# Mutating an antibody against the sulfur carrier ThiS

Let's begin with the surface our antibody covered: a patch of strands and loops, greasy in the middle, with charged residues around its rim and a glycine-rich tail alongside. It belonged to ThiS, a bacterial sulfur carrier protein. Every structure here was predicted, and every outcome came from comparing computed interfaces, with nothing measured.

The target was: MRISVNGETHDVKEQTTIAQLLSELGKNPKFLAVERNRELIPRAKHSDCALEEGDELEIVTLVGGG

The starting antibody Fv was: VH: QVQLQESGPGLVKPSETLSLTCTVSGGSIDVEELYWGWIRQPPGKGLEWIGSIFYREITEYNPSLKSRVTISVDTSKNQFSLKMNSMTAADTAVYYCARAYIQEDGDTGIIYAGWMNYWGQGTLVTVSS VL: QSALTQPPSVSGAPGQRVAISCTGSSANSGGSFNVHWYQQLPRTAPKLLIYGNNKRPSGVPDRFSGSQSGTSASLVITGLQPEDEADYFCQSYDKSLRAVVFGTGTKVTVL

This is the structural model for those sequences.
Amino acid sequence: MRISVNGETHDVKEQTTIAQLLSELGKNPKFLAVERNRELIPRAKHSDCALEEGDELEIVTLVGGG
Amino acid sequence: QVQLQESGPGLVKPSETLSLTCTVSGGSIDVEELYWGWIRQPPGKGLEWIGSIFYREITEYNPSLKSRVTISVDTSKNQFSLKMNSMTAADTAVYYCARAYIQEDGDTGIIYAGWMNYWGQGTLVTVSS
Amino acid sequence: QSALTQPPSVSGAPGQRVAISCTGSSANSGGSFNVHWYQQLPRTAPKLLIYGNNKRPSGVPDRFSGSQSGTSASLVITGLQPEDEADYFCQSYDKSLRAVVFGTGTKVTVL
């Protein structure tokens, strides 16, 4: 299925979670926040949030040594 | 969608305490990525940060207001609140609540309020006898 | 320590470019200056335009851009439109005061 991450197209498997996507992208979730369709998905919920076709994600850097 | 709504009295007498509440809908207030802030704007003037509260208990206050300001959270009601003692006419302003992302200083590890990505509509508070 | 300095007003005709400066000394004066920008339309709440010096949230047109150098930051509006007539505020964090600090505000007038 196809999603958008920071305005760029990504193809992911069905039932991919936000946590799995961050792992595939090599992102450390401690230094970022994830918005799905303009809604913040709290870090505690990343493993429980399955992505859907056409989802628009914004990965927001929370600034710091990263 | 996340929405913030201020509530409280529009008129406060001099020397009394202002009490405002911000109700958050469309998302939980108990989120570690976020700070929750109060900002005010006197009529025709600029924005003044009052203070912010991070995840449960950590607060920061504007040093010029700190002695008379308390910000608190009620997670069971998904609300955060402002109390400001000893109100004067100079405190007449529109009061906004806002949701901010945290920021972390890479050198010191200090966590502080960053940018405010959602704001309430604002509520005018007039201090008058 | 004190408020961030902005010009009180700038103006331009439709289609023109305007720039708004934001100048301050931060607690981290030898390092980075991290600035956010807000638009306030008449009688409305502020709205985030730019965060982290130059990042646009979803829904903000690309004619708004930000930059930073030293202790100064700039908001640029290209292709100025009548609906851009508003007040604009910069914001940063003062580490020595442990305080959020707003700029003095700039009124943009569209001629």

I'll number sequentially along each chain and mark antibody residues VH or VL; unmarked residues are the target's.

At the outset, CDR-H1 lay over Leu40, Pro42 and Arg43, with VH Glu32 forming a salt bridge to that arginine. CDR-H3 covered Ala33, Val60 and Leu62 and hydrogen-bonded to Glu35, while VL reached Arg38, Glu58 and Val60. Each round, a script mutated the best design so far, which I'll call the current lead.

## Round 1: VL N34Y

The prediction marked VL N34Y as probably a neutral change. In CDR-L1, the asparagine had no consistent partner, whereas tyrosine lay against Gly64 and Gly65 and hydrogen-bonded to the Gly66 backbone. Perhaps holding such a flexible tail cost as much as it gained. The starting design stayed.

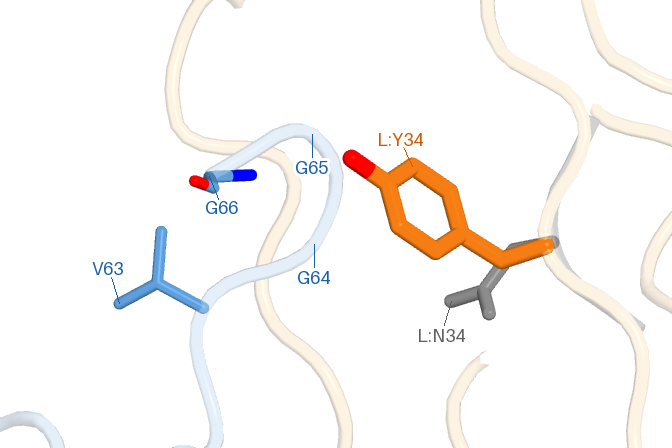
VL N34Y beside Val63 and Gly64 to Gly66, with the old side chain gray, the new one orange and target residues blue. In every panel, a dashed line is a polar contact in that particular model; some don't hold up in repeat predictions, and the text doesn't count them.

## Round 2: VH W115G

Following VH W115G, the complex showed impaired predicted binding. This CDR-H3 tryptophan had rested on Val60, and with glycine the model could not place the antibody reliably. Removing the ring presumably uncovered a hydrophobic spot and loosened the loop. The mutation was dropped.

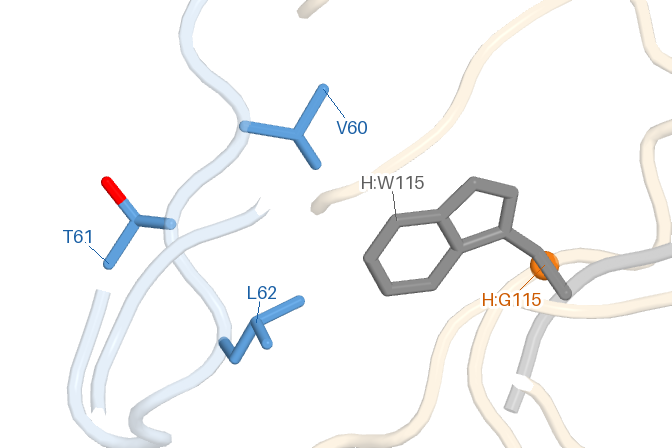
VH W115G near Val60, Thr61 and Leu62.

## Round 3: VH Q103F

With VH Q103F installed, the antibody was predicted to be a superior binder. Glutamine had only grazed Leu62, but phenylalanine spread across Leu62, Val63 and Gly64. Nearby in CDR-H3, VH Glu104 gained contact with Val63, and VH Asp107 hydrogen-bonded to the Gly66 backbone. A nonpolar ring probably suited this greasy stretch better than an amide. This became the current lead.

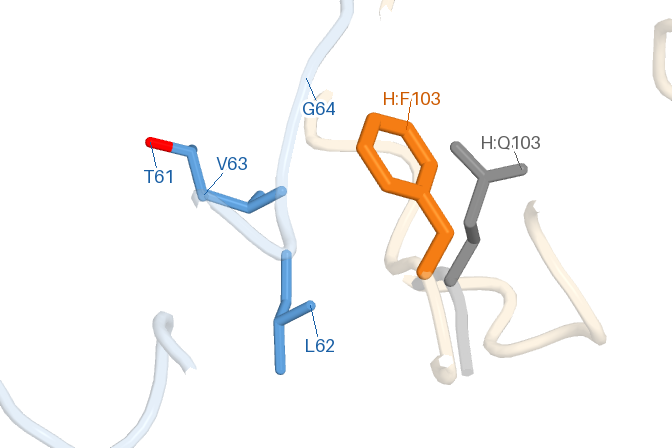
VH Q103F alongside Thr61, Leu62, Val63 and Gly64.

## Round 4: VL N34V

VL N34V had essentially no effect on modelled binding to ThiS. Valine brushed Gly65, where asparagine had made no lasting contact. With neither tyrosine nor valine making a difference, this position seemed to matter little, and asparagine remained.

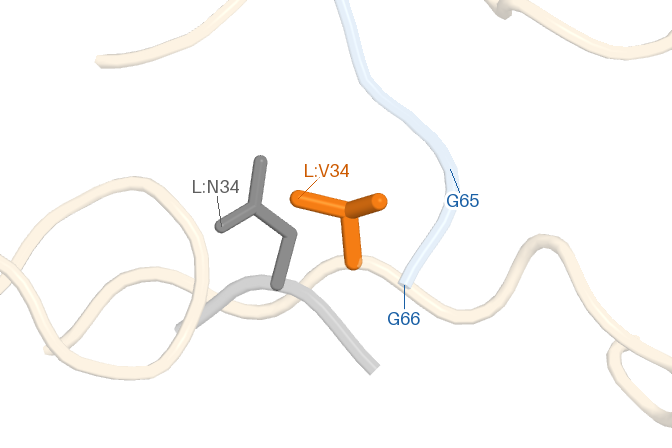
VL N34V next to Gly65 and Gly66.

## Round 5: VH I102T

By the model's reckoning, the VH I102T variant was about as good a binder as the current lead. Isoleucine had leaned on Leu62, and the smaller, more polar threonine merely skimmed it. That CDR-H3 contact was apparently dispensable, though the mutation was not adopted in this round.

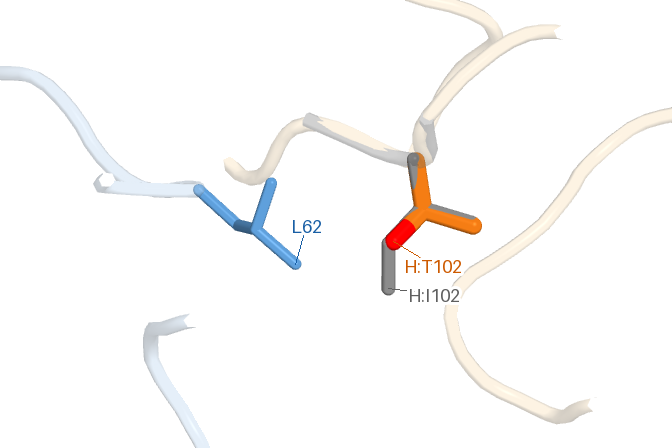
VH I102T with Leu62.

## Round 6: VH L34P

VH L34P probably made a far worse binder, according to the prediction. The leucine, at the end of CDR-H1, had nestled against Leu40; the proline variant had no trustworthy placement. Proline shortens the side chain and constrains the backbone, so lost packing and a distorted loop were both plausible causes. Leucine stayed.

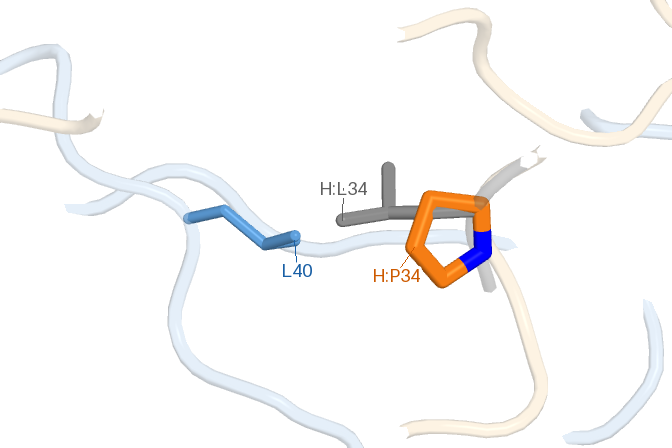
VH L34P near Leu40, with the variant laid onto the earlier design's pose.

## Round 7: VH E33G

After VH E33G, computed binding fell sharply. This CDR-H1 glutamate had lain against Pro42, Arg43 and Leu62 while hydrogen-bonding to the Arg43 backbone. With glycine, the docking became uncertain. Notice that a charged side chain can also supply packing and backbone recognition, and glycine presumably sacrificed both. It was discarded.

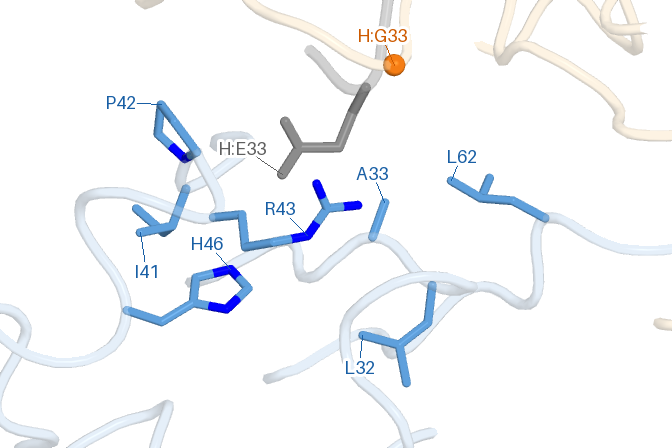
VH E33G among target residues including Pro42, Arg43 and Leu62.

## Round 8: VH F103Y/W115G

With VH F103Y/W115G in place, the antibody was expected to be a greatly inferior binder. The phenylalanine had covered Leu62 through Gly64 and the tryptophan Val60, but the double mutant found no convincing arrangement. W115G had already hurt in an earlier background; without testing F103Y alone, I couldn't say what its hydroxyl contributed. Neither was kept.

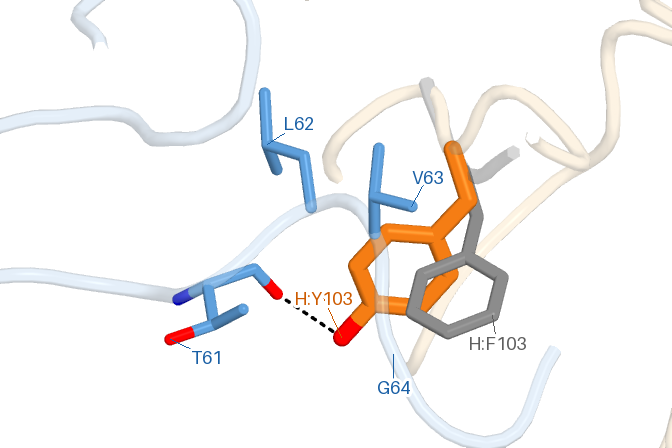
VH F103Y beside Thr61, Leu62, Val63 and Gly64.

## Round 9: VH D105G/Y118H

For VH D105G/Y118H, the calculation showed no real effect on binding. Both positions lay at the CDR-H3 fringe. Aspartate had grazed Gly64 and Gly65, and glycine still grazed Gly64; histidine gave up tyrosine's faint touch on Arg38.

VH Glu104 also left Val63, and VH Gly106 and VH Asp107 lost hydrogen bonds to the Gly64 and Gly66 backbones. Those tail contacts, I inferred, carried little weight here. The current lead stood.

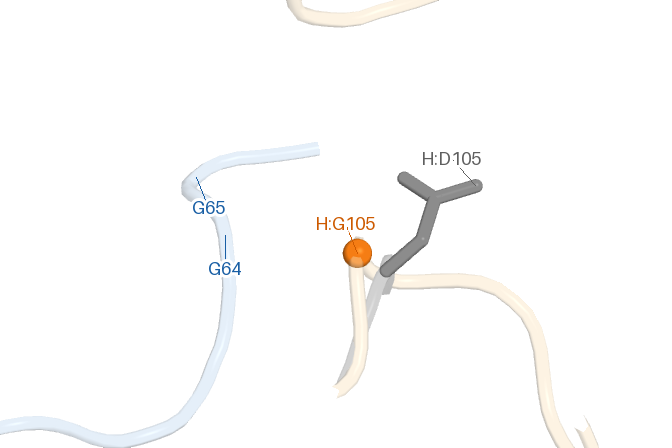
VH D105G near Gly64 and Gly65.

## Round 10: VH V31L

The model judged the VH V31L variant a much weaker binder than the current lead. Valine in CDR-H1 had sat against Pro42, and leucine left the complex without a dependable pose. Both are hydrophobic, so shape was the likely issue: a longer side chain, branching farther out, may not have fitted. Valine was retained.

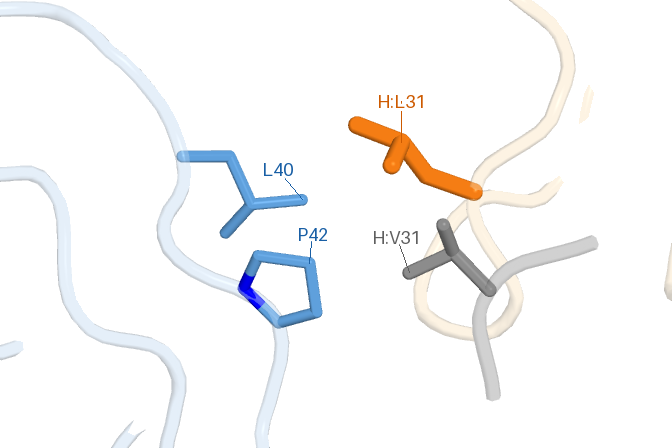
VH V31L with Leu40 and Pro42.

## Round 11: VH E104Y

VH E104Y came out of the prediction as probably a better binder. The CDR-H3 glutamate had touched Val63 and made backbone-to-backbone hydrogen bonds with Leu62 and Gly64. Tyrosine preserved all that and also reached Phe31. The gain plausibly came from offering an aromatic ring, in place of a charge, to hydrophobic neighbors. This became the current lead, with VH Phe103 carried along.

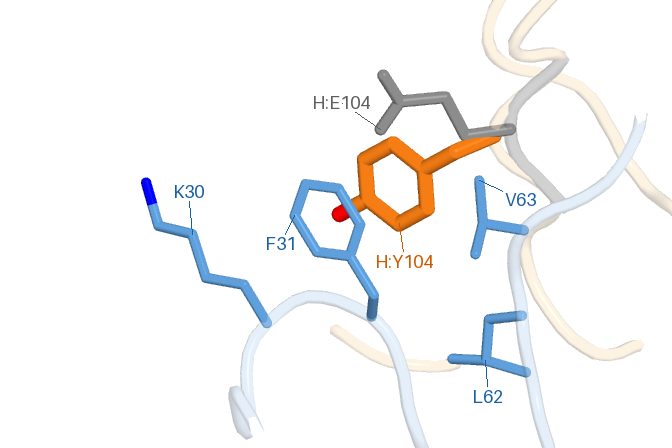
VH E104Y near Lys30, Phe31, Leu62 and Val63.

## Round 12: VH G26D/VL Y51L

Following VH G26D/VL Y51L, modelled binding was impaired. The CDR-H1 glycine had just reached Glu39, and aspartate made no stable contact. The framework tyrosine had hydrogen-bonded to Glu58 and rested on Val60; leucine did neither, and VH Trp115 lost its contact with Leu62. Losing the tyrosine looked the likelier cause, but a new acid near Glu39 could also have hurt. Both were dropped.

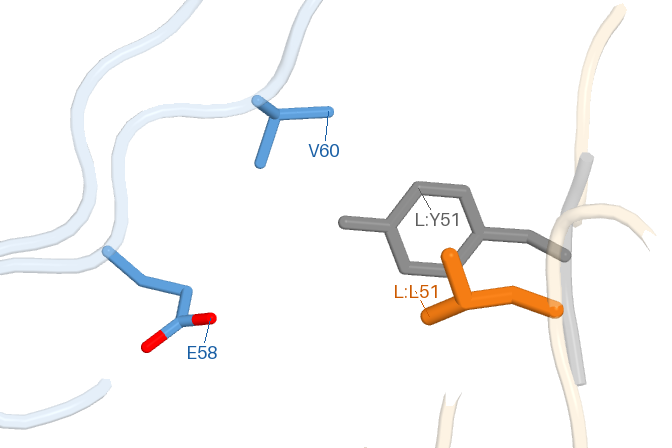
VL Y51L beside Glu58 and Val60.

## Round 13: VH W115Y

Carrying VH W115Y, the antibody was predicted to be an inferior binder. Tryptophan had spanned Val60 and Leu62, whereas tyrosine reached only Val60. VH Phe103 slipped off Val63 and Gly64, and VH Tyr104 off Val63, although VL Ser32 gained contact with Gly65. Together with the glycine result, this suggested that tryptophan's broad ring both covered the target and braced CDR-H3. It stayed.

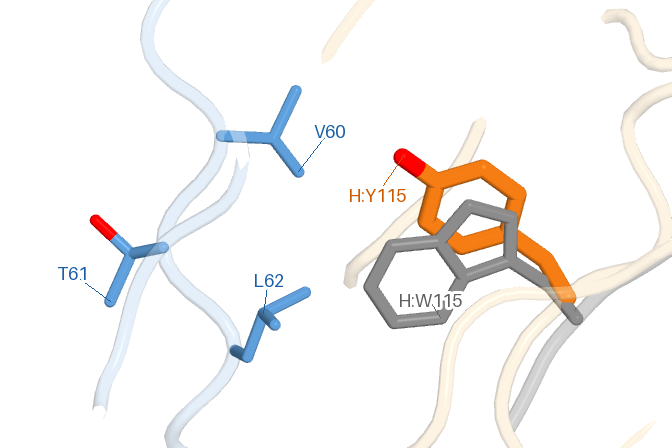
VH W115Y with Val60, Thr61 and Leu62.

## Round 14: VH Y101T

VH Y101T was strongly unfavorable for computed binding. This CDR-H3 tyrosine had sat among Ala33, Leu40, Val60 and Leu62 and hydrogen-bonded to Glu35. With threonine, no reliable complex emerged. It offered a hydroxyl too, but was presumably too short to fill the space or reach the glutamate, and it was not kept.

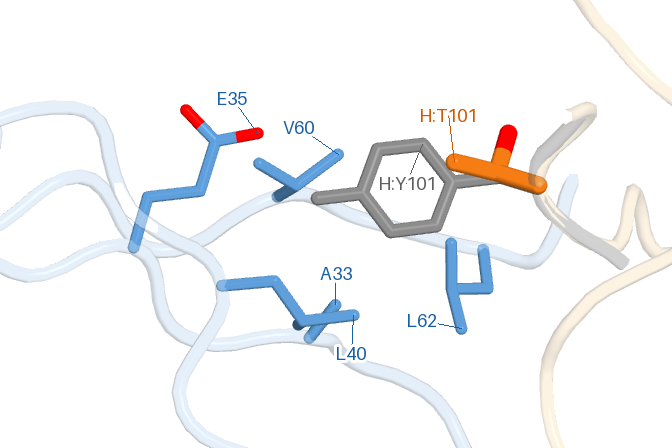
VH Y101T among Ala33, Glu35, Leu40, Val60 and Leu62, with the variant laid onto the earlier design's pose.

## Round 15: VL S32R/P57F

In the model's estimation, the VL S32R/P57F variant bound about as well as the current lead. In CDR-L1, arginine settled against Gly65, which serine had only brushed. In CDR-L2, phenylalanine lost proline's glancing contact with Glu58. VL Tyr51 also let go of Glu58 and Val60, and VL Ser58 of Arg38. Either gains offset losses or these contacts were expendable, which tempered my reading of round 12. Neither mutation went forward.

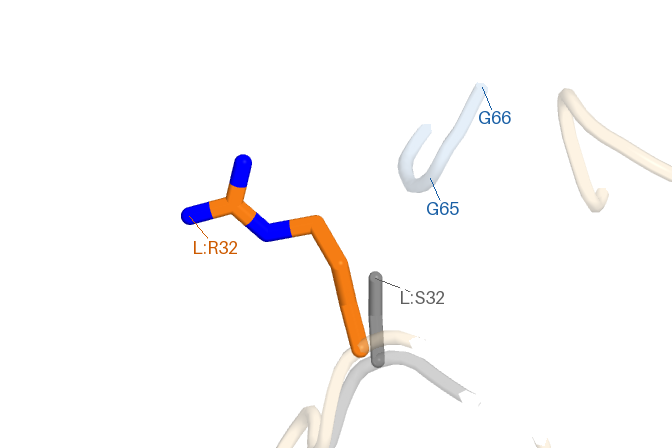
VL S32R near Gly65 and Gly66.

## Round 16: VH Y101R

The prediction labelled VH Y101R as probably a far worse binder. You might imagine arginine pairing with Glu35, tyrosine's hydrogen-bond partner, but the variant could not be docked with any assurance. Its charge would have sat among Ala33, Leu40, Val60 and Leu62. Like threonine, it lacked the aromatic ring this hollow seemed to need, so tyrosine remained.

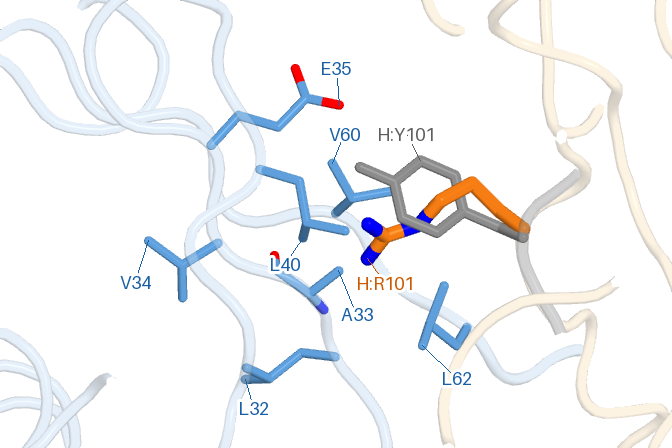
VH Y101R near Ala33, Glu35, Leu40, Val60 and Leu62, with the variant laid onto the earlier design's pose.

## Round 17: VH I102T/VL S58A

Following VH I102T/VL S58A, the complex showed improved predicted binding. Threonine skimmed Leu62, just as isoleucine did by this stage. In CDR-L2, alanine kept serine's contact with Arg38 but lost its hydrogen bonding to Glu58, while VH Glu33 regained contact with Leu62.

These contacts didn't clearly explain the gain. I102T alone had been neutral, but in an earlier background, so I couldn't credit either mutation individually. Both were kept.

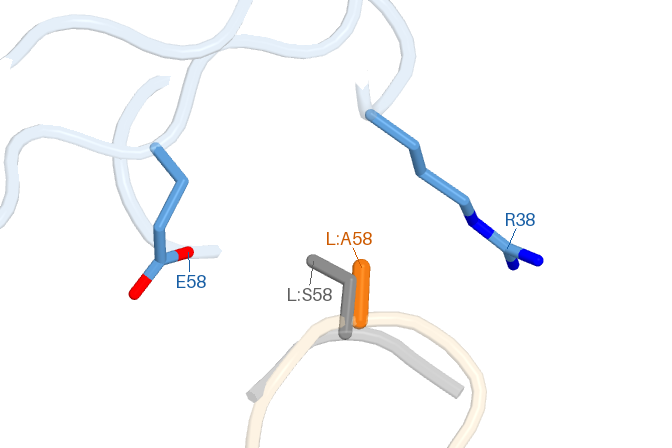
VL S58A with Arg38 and Glu58.

## The resulting design

That last variant was the best overall, carrying VH I102T/Q103F/E104Y and VL S58A. It was predicted to bind far better than the starting antibody, with moderate confidence in the modelled interface.

Its sequence was: VH: QVQLQESGPGLVKPSETLSLTCTVSGGSIDVEELYWGWIRQPPGKGLEWIGSIFYREITEYNPSLKSRVTISVDTSKNQFSLKMNSMTAADTAVYYCARAYTFYDGDTGIIYAGWMNYWGQGTLVTVSS VL: QSALTQPPSVSGAPGQRVAISCTGSSANSGGSFNVHWYQQLPRTAPKLLIYGNNKRPAGVPDRFSGSQSGTSASLVITGLQPEDEADYFCQSYDKSLRAVVFGTGTKVTVL

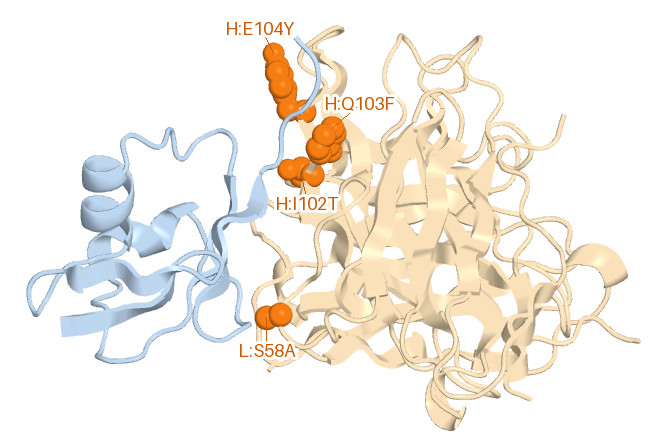
The whole final complex, with ThiS pale blue, the antibody pale orange and side chains that differ from the start as orange spheres.

## What ThiS asked of a binder

Above all, the predictions favored aromatic rings from CDR-H3 on the hydrophobic surface. VH Tyr101 filled the hollow while reaching Glu35, and VH Trp115 spanned Val60 and Leu62. VH Phe103 and VH Tyr104 extended that cover to Val63 and Phe31, with the backbone of VH Tyr104 pairing with the target's.

In CDR-H1, they favored a close fit: compact VH Val31 on Pro42, VH Leu34 on Leu40, and VH Glu33 against Pro42 and the Arg43 backbone. The salt bridge from VH Glu32 persisted, but was never tested. VL Tyr51 was tentatively worth keeping, whereas VL 34 and VH 102 tolerated the substitutions tried, and extra contacts with the glycine tail alone brought no clear benefit.

So the predictions argued against shrinking VH 115, putting a short or charged residue at VH 101, lengthening VH 31, or placing glycine at VH 33 or proline at VH 34. They favored preserving that core and adding rings where hydrophobic target surface still lay uncovered.